Mutating an antibody Fv against a desulfoferrodoxin domain protein

An aspartate in a loop, with a glutamate beside it and a lysine two places along, marks this site on the desulfoferrodoxin ferrous iron-binding domain-containing protein of a Lentisphaerota bacterium. Two strands and a proline-bearing loop complete the surface. Every structure and outcome here is predicted, and none comes from a binding experiment.

Target sequence: MKNHVRELYKCPKCNLAVEIASACGCEEPCMRCCGEKLVPVKANTVDAALEKHVPHVERVDDKLIVQIGSEPHPMTGAHHIVWIEVVGGAWSLRKYLTEDEKPCGEFKLCCSCKEKVKVRAYCNLHGLWEKEI

Starting antibody: VH: EVQLQESGPSLVKPSQTLSLTCSVTGDSVGSKDWSWIRKFPGNKLEYMGYIKYDGKTFYHPSLKSRISITRDTSKNQHYLQLSSVTTEDTATYYCANRELEYWGEGTLVTVSA VL: DIVLTQSPATLSVTPGDSVSLSCRASQSTFIYLHWYQQKSHESPRLLIKYISKLQSGIPSRFSGSGSGTDFTLSINSVETEDFGMYFCQQDVTKAQTFGGGTKLEIK

Co-folded model of the target and the binder:
Amino acid sequence: MKNHVRELYKCPKCNLAVEIASACGCEEPCMRCCGEKLVPVKANTVDAALEKHVPHVERVDDKLIVQIGSEPHPMTGAHHIVWIEVVGGAWSLRKYLTEDEKPCGEFKLCCSCKEKVKVRAYCNLHGLWEKEI
Amino acid sequence: EVQLQESGPSLVKPSQTLSLTCSVTGDSVGSKDWSWIRKFPGNKLEYMGYIKYDGKTFYHPSLKSRISITRDTSKNQHYLQLSSVTTEDTATYYCANRELEYWGEGTLVTVSA
Amino acid sequence: DIVLTQSPATLSVTPGDSVSLSCRASQSTFIYLHWYQQKSHESPRLLIKYISKLQSGIPSRFSGSGSGTDFTLSINSVETEDFGMYFCQQDVTKAQTFGGGTKLEIK
Repeated sequence: MKNHVRELYKCPKCNLAVEIASACGCEEPCMRCCGEKLVPVKANTVDAALEKHVPHVERVDDKLIVQIGSEPHPMTGAHHIVWIEVVGGAWSLRKYLTEDEKPCGEFKLCCSCKEKVKVRAYCNLHGLWEKEI
Repeated sequence: EVQLQESGPSLVKPSQTLSLTCSVTGDSVGSKDWSWIRKFPGNKLEYMGYIKYDGKTFYHPSLKSRISITRDTSKNQHYLQLSSVTTEDTATYYCANRELEYWGEGTLVTVSA
Repeated sequence: DIVLTQSPATLSVTPGDSVSLSCRASQSTFIYLHWYQQKSHESPRLLIKYISKLQSGIPSRFSGSGSGTDFTLSINSVETEDFGMYFCQQDVTKAQTFGGGTKLEIK
């Protein structure tokens, strides 16, 4: 299975998650952890509360007002949103979170153009979640 | 049911250290995060800080190095120390969980010469 | 710090009146805006979390609304036990803050 830039893979045994920074043309994943092949993490595929995971986004001029979920998501050591990301055509902005922070933020876009962007969030228990705006 | 009770002196002299204890029943101090809040004369509430389940702390910048929050998990208690007090520190002091859902009864501490 | 400004400072009403209390934030609190009641000689009591989520045991005459920086606590048909202080509070940041309060008193 070929990989692409910004795709996520996770260890099936531990909490390691890896993001592809530069893709290769390999037919099979060559990445392993804990003696296991890393598995792809696909957005919006885990059976978990949509209202707590799907990004809630409002665009105001050149800013995105982002909150992960329309309802509060837990932020504990065992269960939290690890990061929020806004992905444009040739750029991305990522905010990493600790369990002491709320999964929300304002993101200033580099221009006021109306291009579509993808907002992603990674939950340490429930994987990757995204919404296109 | 989680219950919290503040205890300590009601009168403290200026320049001394204010020390308060929060006793917790119905939950474990070592598994949750706990806060201190105070209410000044005139009904102004001020969030002071918290201690986490792992012992790490956050202190409001306005209190800087004067504040210390600690805990003793074997006694199921957490503590507030506020050093170099002045009369402006006269307030009712509350302990609560970090989410501010459960509050102690509060204890009035007067700082007077 | 996020400054929460409550208005009015005092609201004098007759039991049975319906009222609205305002809380405005100096910057967005997202959903992390909460409401408390405090009666004389009592500890604060949580009424509403996350703008509009009514807490268990709180009468349904209380409700919350708003978004961004502008929030409202509403009491439909005030009862005599409702008189006291009302505070909004934000915890979107670690340096949590409270509003200055609105005193609800009998006319």

Numbering runs sequentially along each chain, without an antibody scheme. At the start, heavy-chain Lys52 forms salt bridges with target Glu99 and Asp100, and heavy-chain Arg98 with Asp100. Heavy-chain Tyr53 hydrogen bonds to the same glutamate. Light-chain Phe30 lies against target Ile65, Val66, Cys104 and Gly105, on the strands. Each round is built on and compared with the reference, the best design so far.

What comes of light-chain I31F+S52T?

The pair scores about level with the reference and is not kept. Light-chain Phe31 retains the isoleucine's backbone hydrogen bond to target Gln67 and its packing against Gln67 and Pro72. It also reaches target Ser70 and Glu71, to no evident benefit. Light-chain position 52 makes no lasting contact either way.

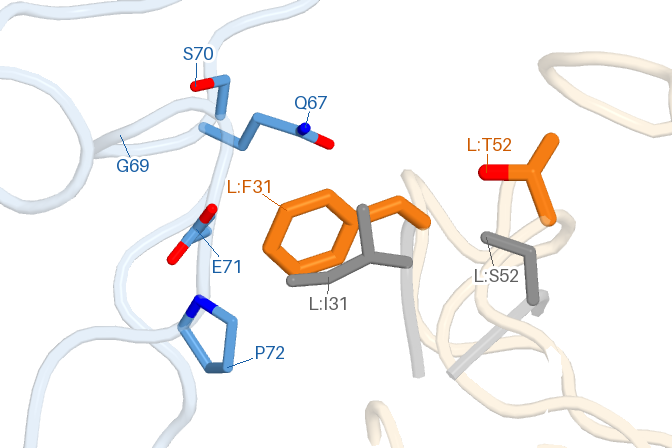
Light-chain I31F+S52T near target Gln67, Ser70, Glu71 and Pro72, with old side chains gray, new ones orange and target residues blue. In every panel, a dashed line is a polar contact in that particular model; a bond that most other predictions lack is treated as absent in the text.

How does light-chain F30M+Y32Q+Y50V fare?

It scores far below the reference. Three light-chain rings disappear together: Phe30 from the strands, Tyr32 from target Lys102 and Cys104, and Tyr50 from target Pro72. The variant cannot be placed reliably on the target. Losing so much flat packing surface is a plausible cause, though no single mutation can be blamed.

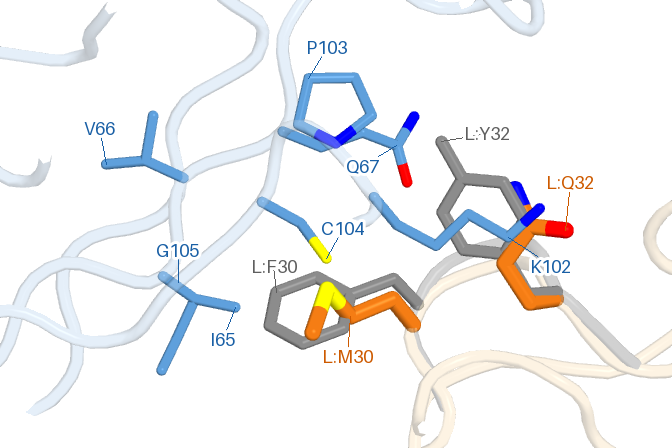
Light-chain F30M+Y32Q, overlaid on the reference pose, with target Ile65, Lys102 and Cys104.

And heavy-chain R98D with light-chain F30M?

This also scores far below the reference, with no dependable model of the complex. An acid replaces the arginine that pairs with target Asp100, probably turning attraction into repulsion, while the strands again lose their ring. Either change could be responsible.

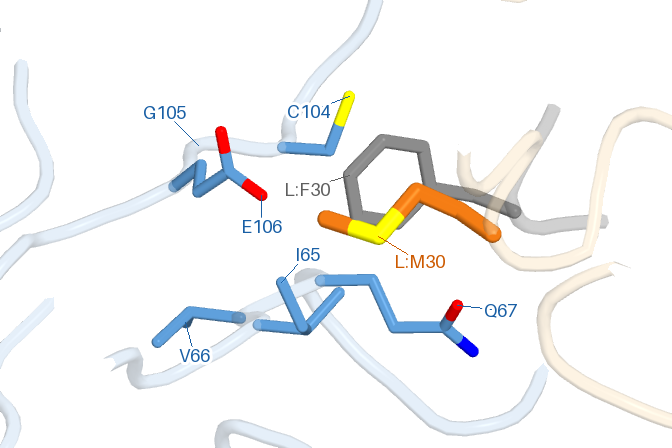
Light-chain F30M beside target Ile65, Val66, Cys104 and Gly105.

What happens with light-chain T29V+I31M+I51T?

The score hardly moves, and the reference stands. Light-chain positions 29 and 51 have no steady hold on the target, while Met31 preserves the isoleucine's contacts and adds target Glu71. Position 31 seems tolerant, perhaps because its hydrogen bond comes from the backbone.

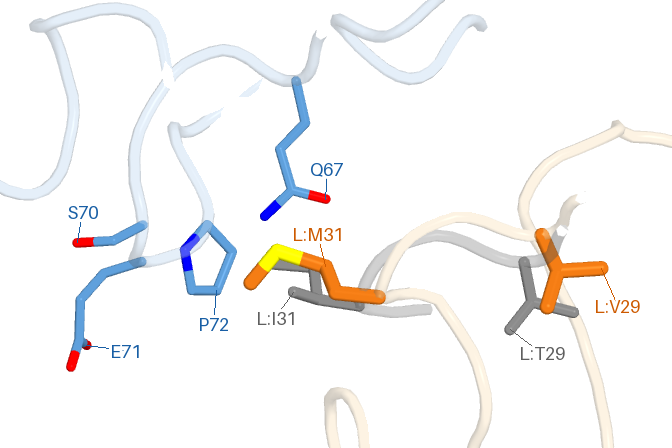
Light-chain T29V+I31M with target Gln67, Glu71 and Pro72.

Where does heavy-chain R98T with light-chain F30N+I31P land?

Its score falls far below the reference, and its position on the target is uncertain. Threonine cannot form the salt bridge to target Asp100, and asparagine offers the strands a small polar group in place of a ring. Proline lacks a backbone NH and restricts the loop, which may disturb the bond to target Gln67.

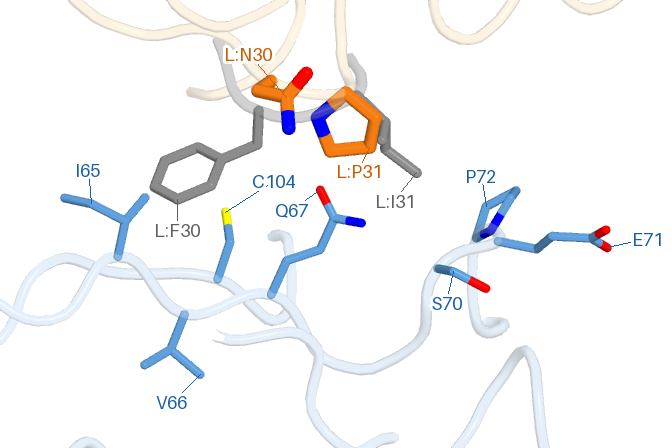
Light-chain F30N+I31P, overlaid on the reference pose, with target Ile65, Gln67 and Pro72.

What does heavy-chain Y50R with light-chain D91N do?

It roughly ties with the reference and is set aside. Heavy-chain Arg50 forms a salt bridge with target Asp100, which the tyrosine only grazes. However, heavy-chain Arg98 loses its own bridge to that aspartate, and heavy-chain Asp33 brings a like charge near it. Light-chain Asn91 gives up the bridge to target Lys102. The gains and losses appear to cancel.

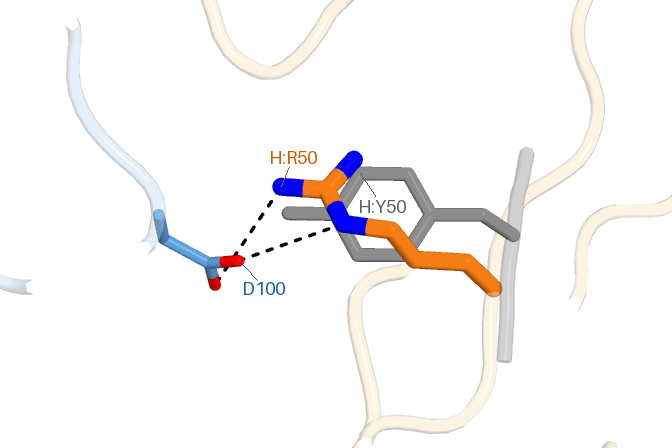
Heavy-chain Y50R and target Asp100.

How about heavy-chain D54N with light-chain S28R+D91Y?

This scores above the reference and replaces it. Light-chain Ser28 only brushes target Glu106, whereas the longer arginine forms a salt bridge with it and rests against target Ile65. Heavy-chain Asn54 removes a negative charge from beside target Glu99. Light-chain Tyr91 trades the salt bridge with target Lys102 for packing. A better match to the site's acids is a likely explanation, but the three mutations share the credit.

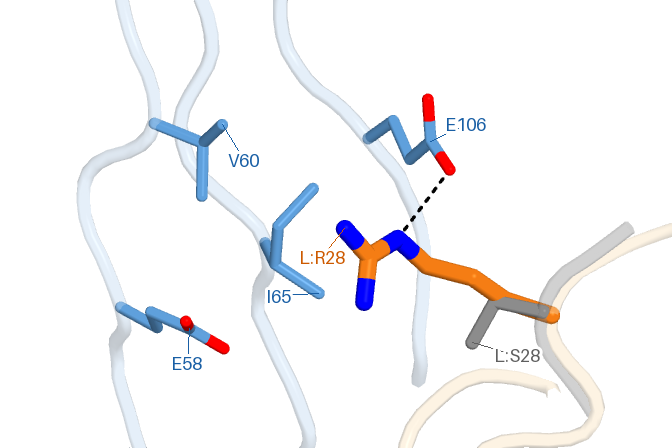
Light-chain S28R with target Glu58, Val60, Ile65 and Glu106.

What follows from light-chain R28E+F30L+K94L?

The variant scores far below the new reference and yields no trustworthy pose. Glutamate puts a negative charge where arginine pairs with target Glu106, and light-chain Lys94, which leans on target Asp100, is replaced. Leucine keeps light-chain position 30 hydrophobic but may not cover the strands as a ring does.

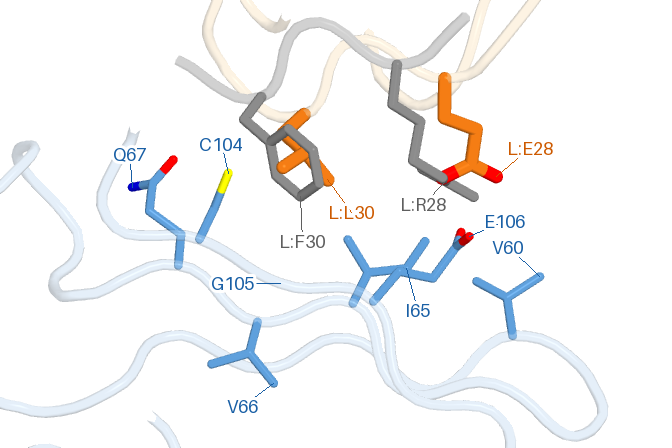
Light-chain R28E+F30L with target Ile65, Cys104 and Glu106.

What is the effect of heavy-chain K32E with light-chain L33F?

The score rises above the reference, and both mutations are carried forward. Neither position touches the target steadily, before or after. Elsewhere, heavy-chain Tyr53 gains a hydrogen bond to the backbone of target Gly77, light-chain Tyr32 reaches target Pro72, and heavy-chain Arg98 nears the like charge of target Lys102. The loops may settle differently, but the contacts do not clearly explain the gain.

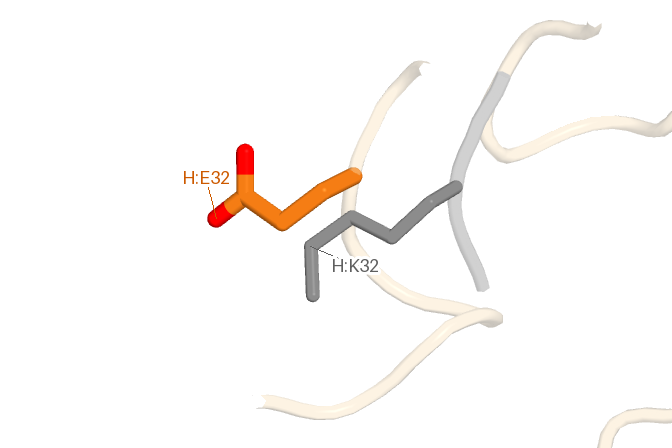
Heavy-chain K32E, with no target residue near enough to draw.

How does heavy-chain K56F+R98K with light-chain Y32W compare?

It scores on a par with the reference, which stays. Heavy-chain Lys98 maintains the salt bridge to target Asp100, suggesting that positive charge is what matters there, and heavy-chain position 56 remains out of steady contact. Light-chain Trp32 exchanges target Pro72 for Gln67 and Pro103. The bond to target Gly77 is lost, as is a bridge from light-chain Lys53 to target Glu71.

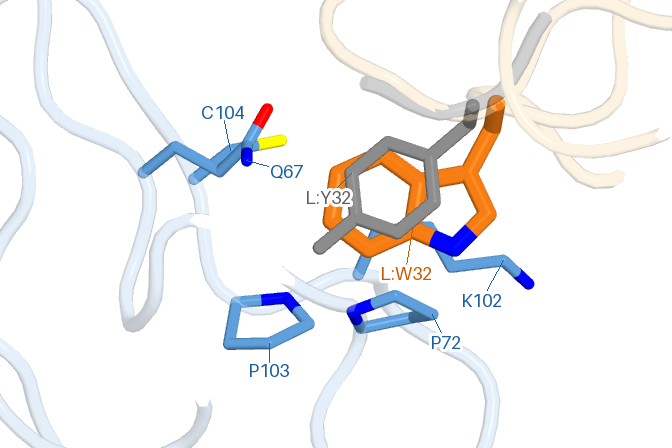
Light-chain Y32W among target Gln67, Pro72, Lys102, Pro103 and Cys104.

What about light-chain F30Y+Y50L?

The score is essentially unchanged, so neither is adopted. Light-chain Tyr30 covers target Ile65, Gln67, Cys104 and Gly105 just as phenylalanine does in the reference, consistent with either ring suiting this patch. Light-chain Leu50 still meets target Pro72.

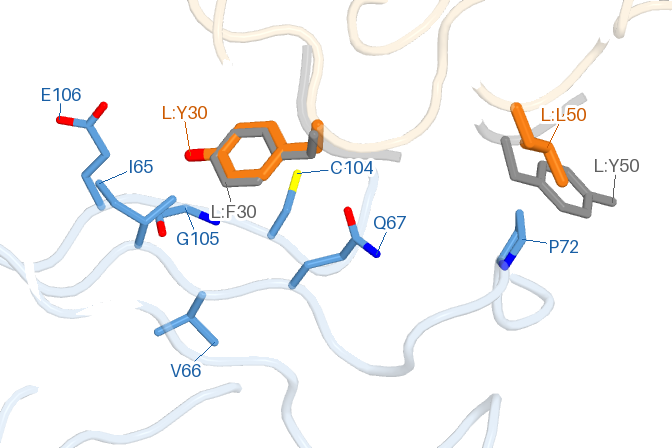
Light-chain F30Y+Y50L with target Ile65, Gln67, Pro72 and Cys104.

How does heavy-chain Y50K with light-chain R28H turn out?

It scores below the reference. Light-chain His28 stays against target Ile65 but, being shorter and mostly neutral, makes no salt bridge to Glu106. Heavy-chain Tyr50 by now hydrogen bonds to target Asp100, and lysine finds no stable contact in its place. Both lost polar links may contribute.

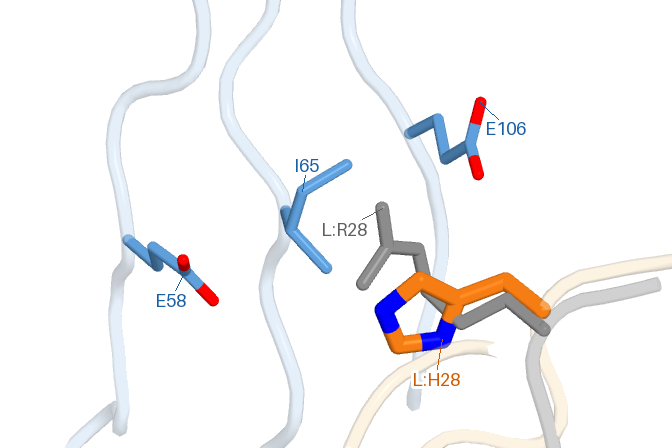
Light-chain R28H with target Glu58, Ile65 and Glu106.

What results from light-chain Y50N+K94W?

Scoring above the reference, this pair takes over. Light-chain Asn50 touches target Pro72 as the tyrosine does, while Trp94 makes less contact with target Asp100 than the lysine. Heavy-chain Phe58 and Arg98 now pack against that aspartate, although the links to target Gly77 and Glu71 go. Closer packing around Asp100 may account for the gain, but neither mutation is tested alone.

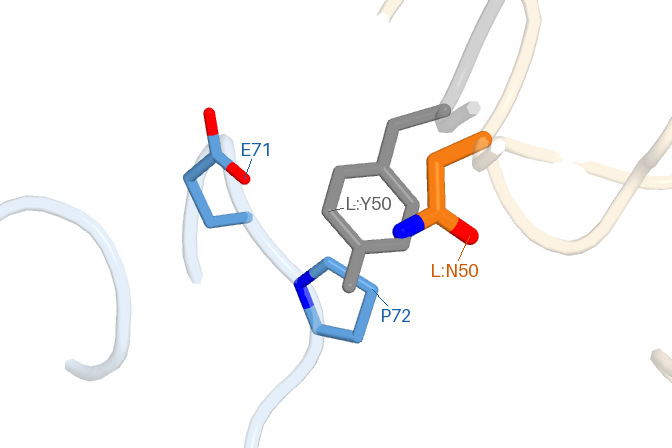
Light-chain Y50N beside target Glu71 and Pro72.

And light-chain F30S+Y32F?

These score far below the reference, leaving no reliable placement. Serine is probably too small to cover the strands. Phenylalanine retains the ring that lies against target Pro72, Lys102 and Cys104, so F30S is the likelier cause, though it is not isolated.

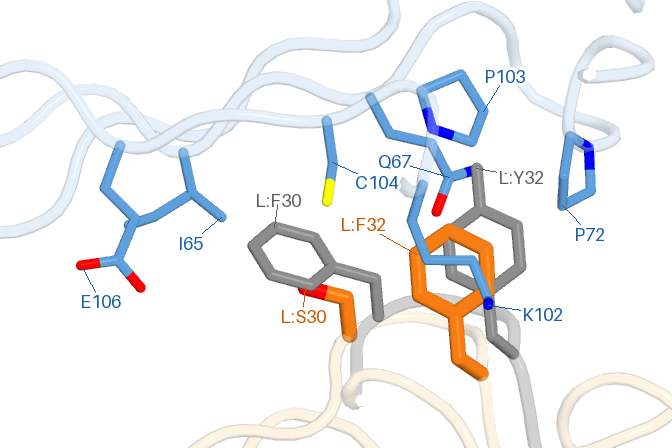
Light-chain F30S+Y32F with target Ile65, Pro72, Lys102 and Cys104.

The best design overall combines heavy-chain K32E+D54N with light-chain S28R+L33F+Y50N+D91Y+K94W. It scores far above the start, and its interface is predicted with confidence.

Final antibody: VH: EVQLQESGPSLVKPSQTLSLTCSVTGDSVGSEDWSWIRKFPGNKLEYMGYIKYNGKTFYHPSLKSRISITRDTSKNQHYLQLSSVTTEDTATYYCANRELEYWGEGTLVTVSA VL: DIVLTQSPATLSVTPGDSVSLSCRASQRTFIYFHWYQQKSHESPRLLIKNISKLQSGIPSRFSGSGSGTDFTLSINSVETEDFGMYFCQQYVTWAQTFGGGTKLEIK

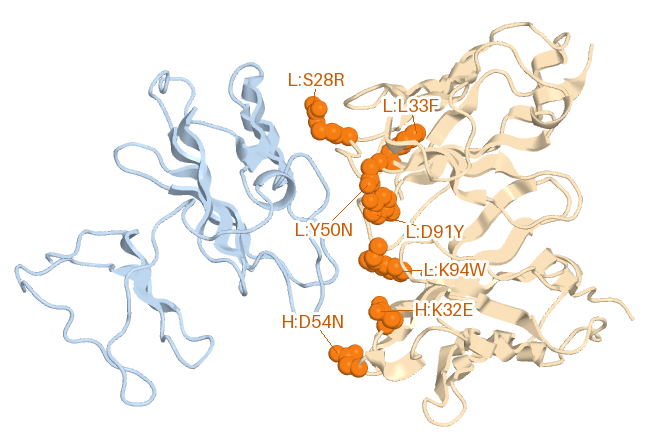
The whole final complex, with the target pale blue, the antibody pale orange and side chains that differ from the start as orange spheres.

What does this target want from a binder?

On the strands, the predictions favor an aromatic ring, phenylalanine or tyrosine, at light-chain position 30. Every round that removes it scores far below the reference, though always alongside other mutations. Nearby, they favor light-chain Arg28 reaching target Glu106, and a backbone hydrogen bond from light-chain position 31 to target Gln67, which isoleucine, methionine or phenylalanine can supply. Light-chain rings at 32 and 91 pack against target Lys102, while light-chain position 50 needs no ring.

Around target Glu99 and Asp100, they favor heavy-chain Lys52, arginine or lysine at heavy-chain 98, and hydrogen bonds from heavy-chain Tyr50 and Tyr53. They argue against placing acids opposite target Glu99, Asp100 or Glu106, and against stripping aromatic cover from the strands.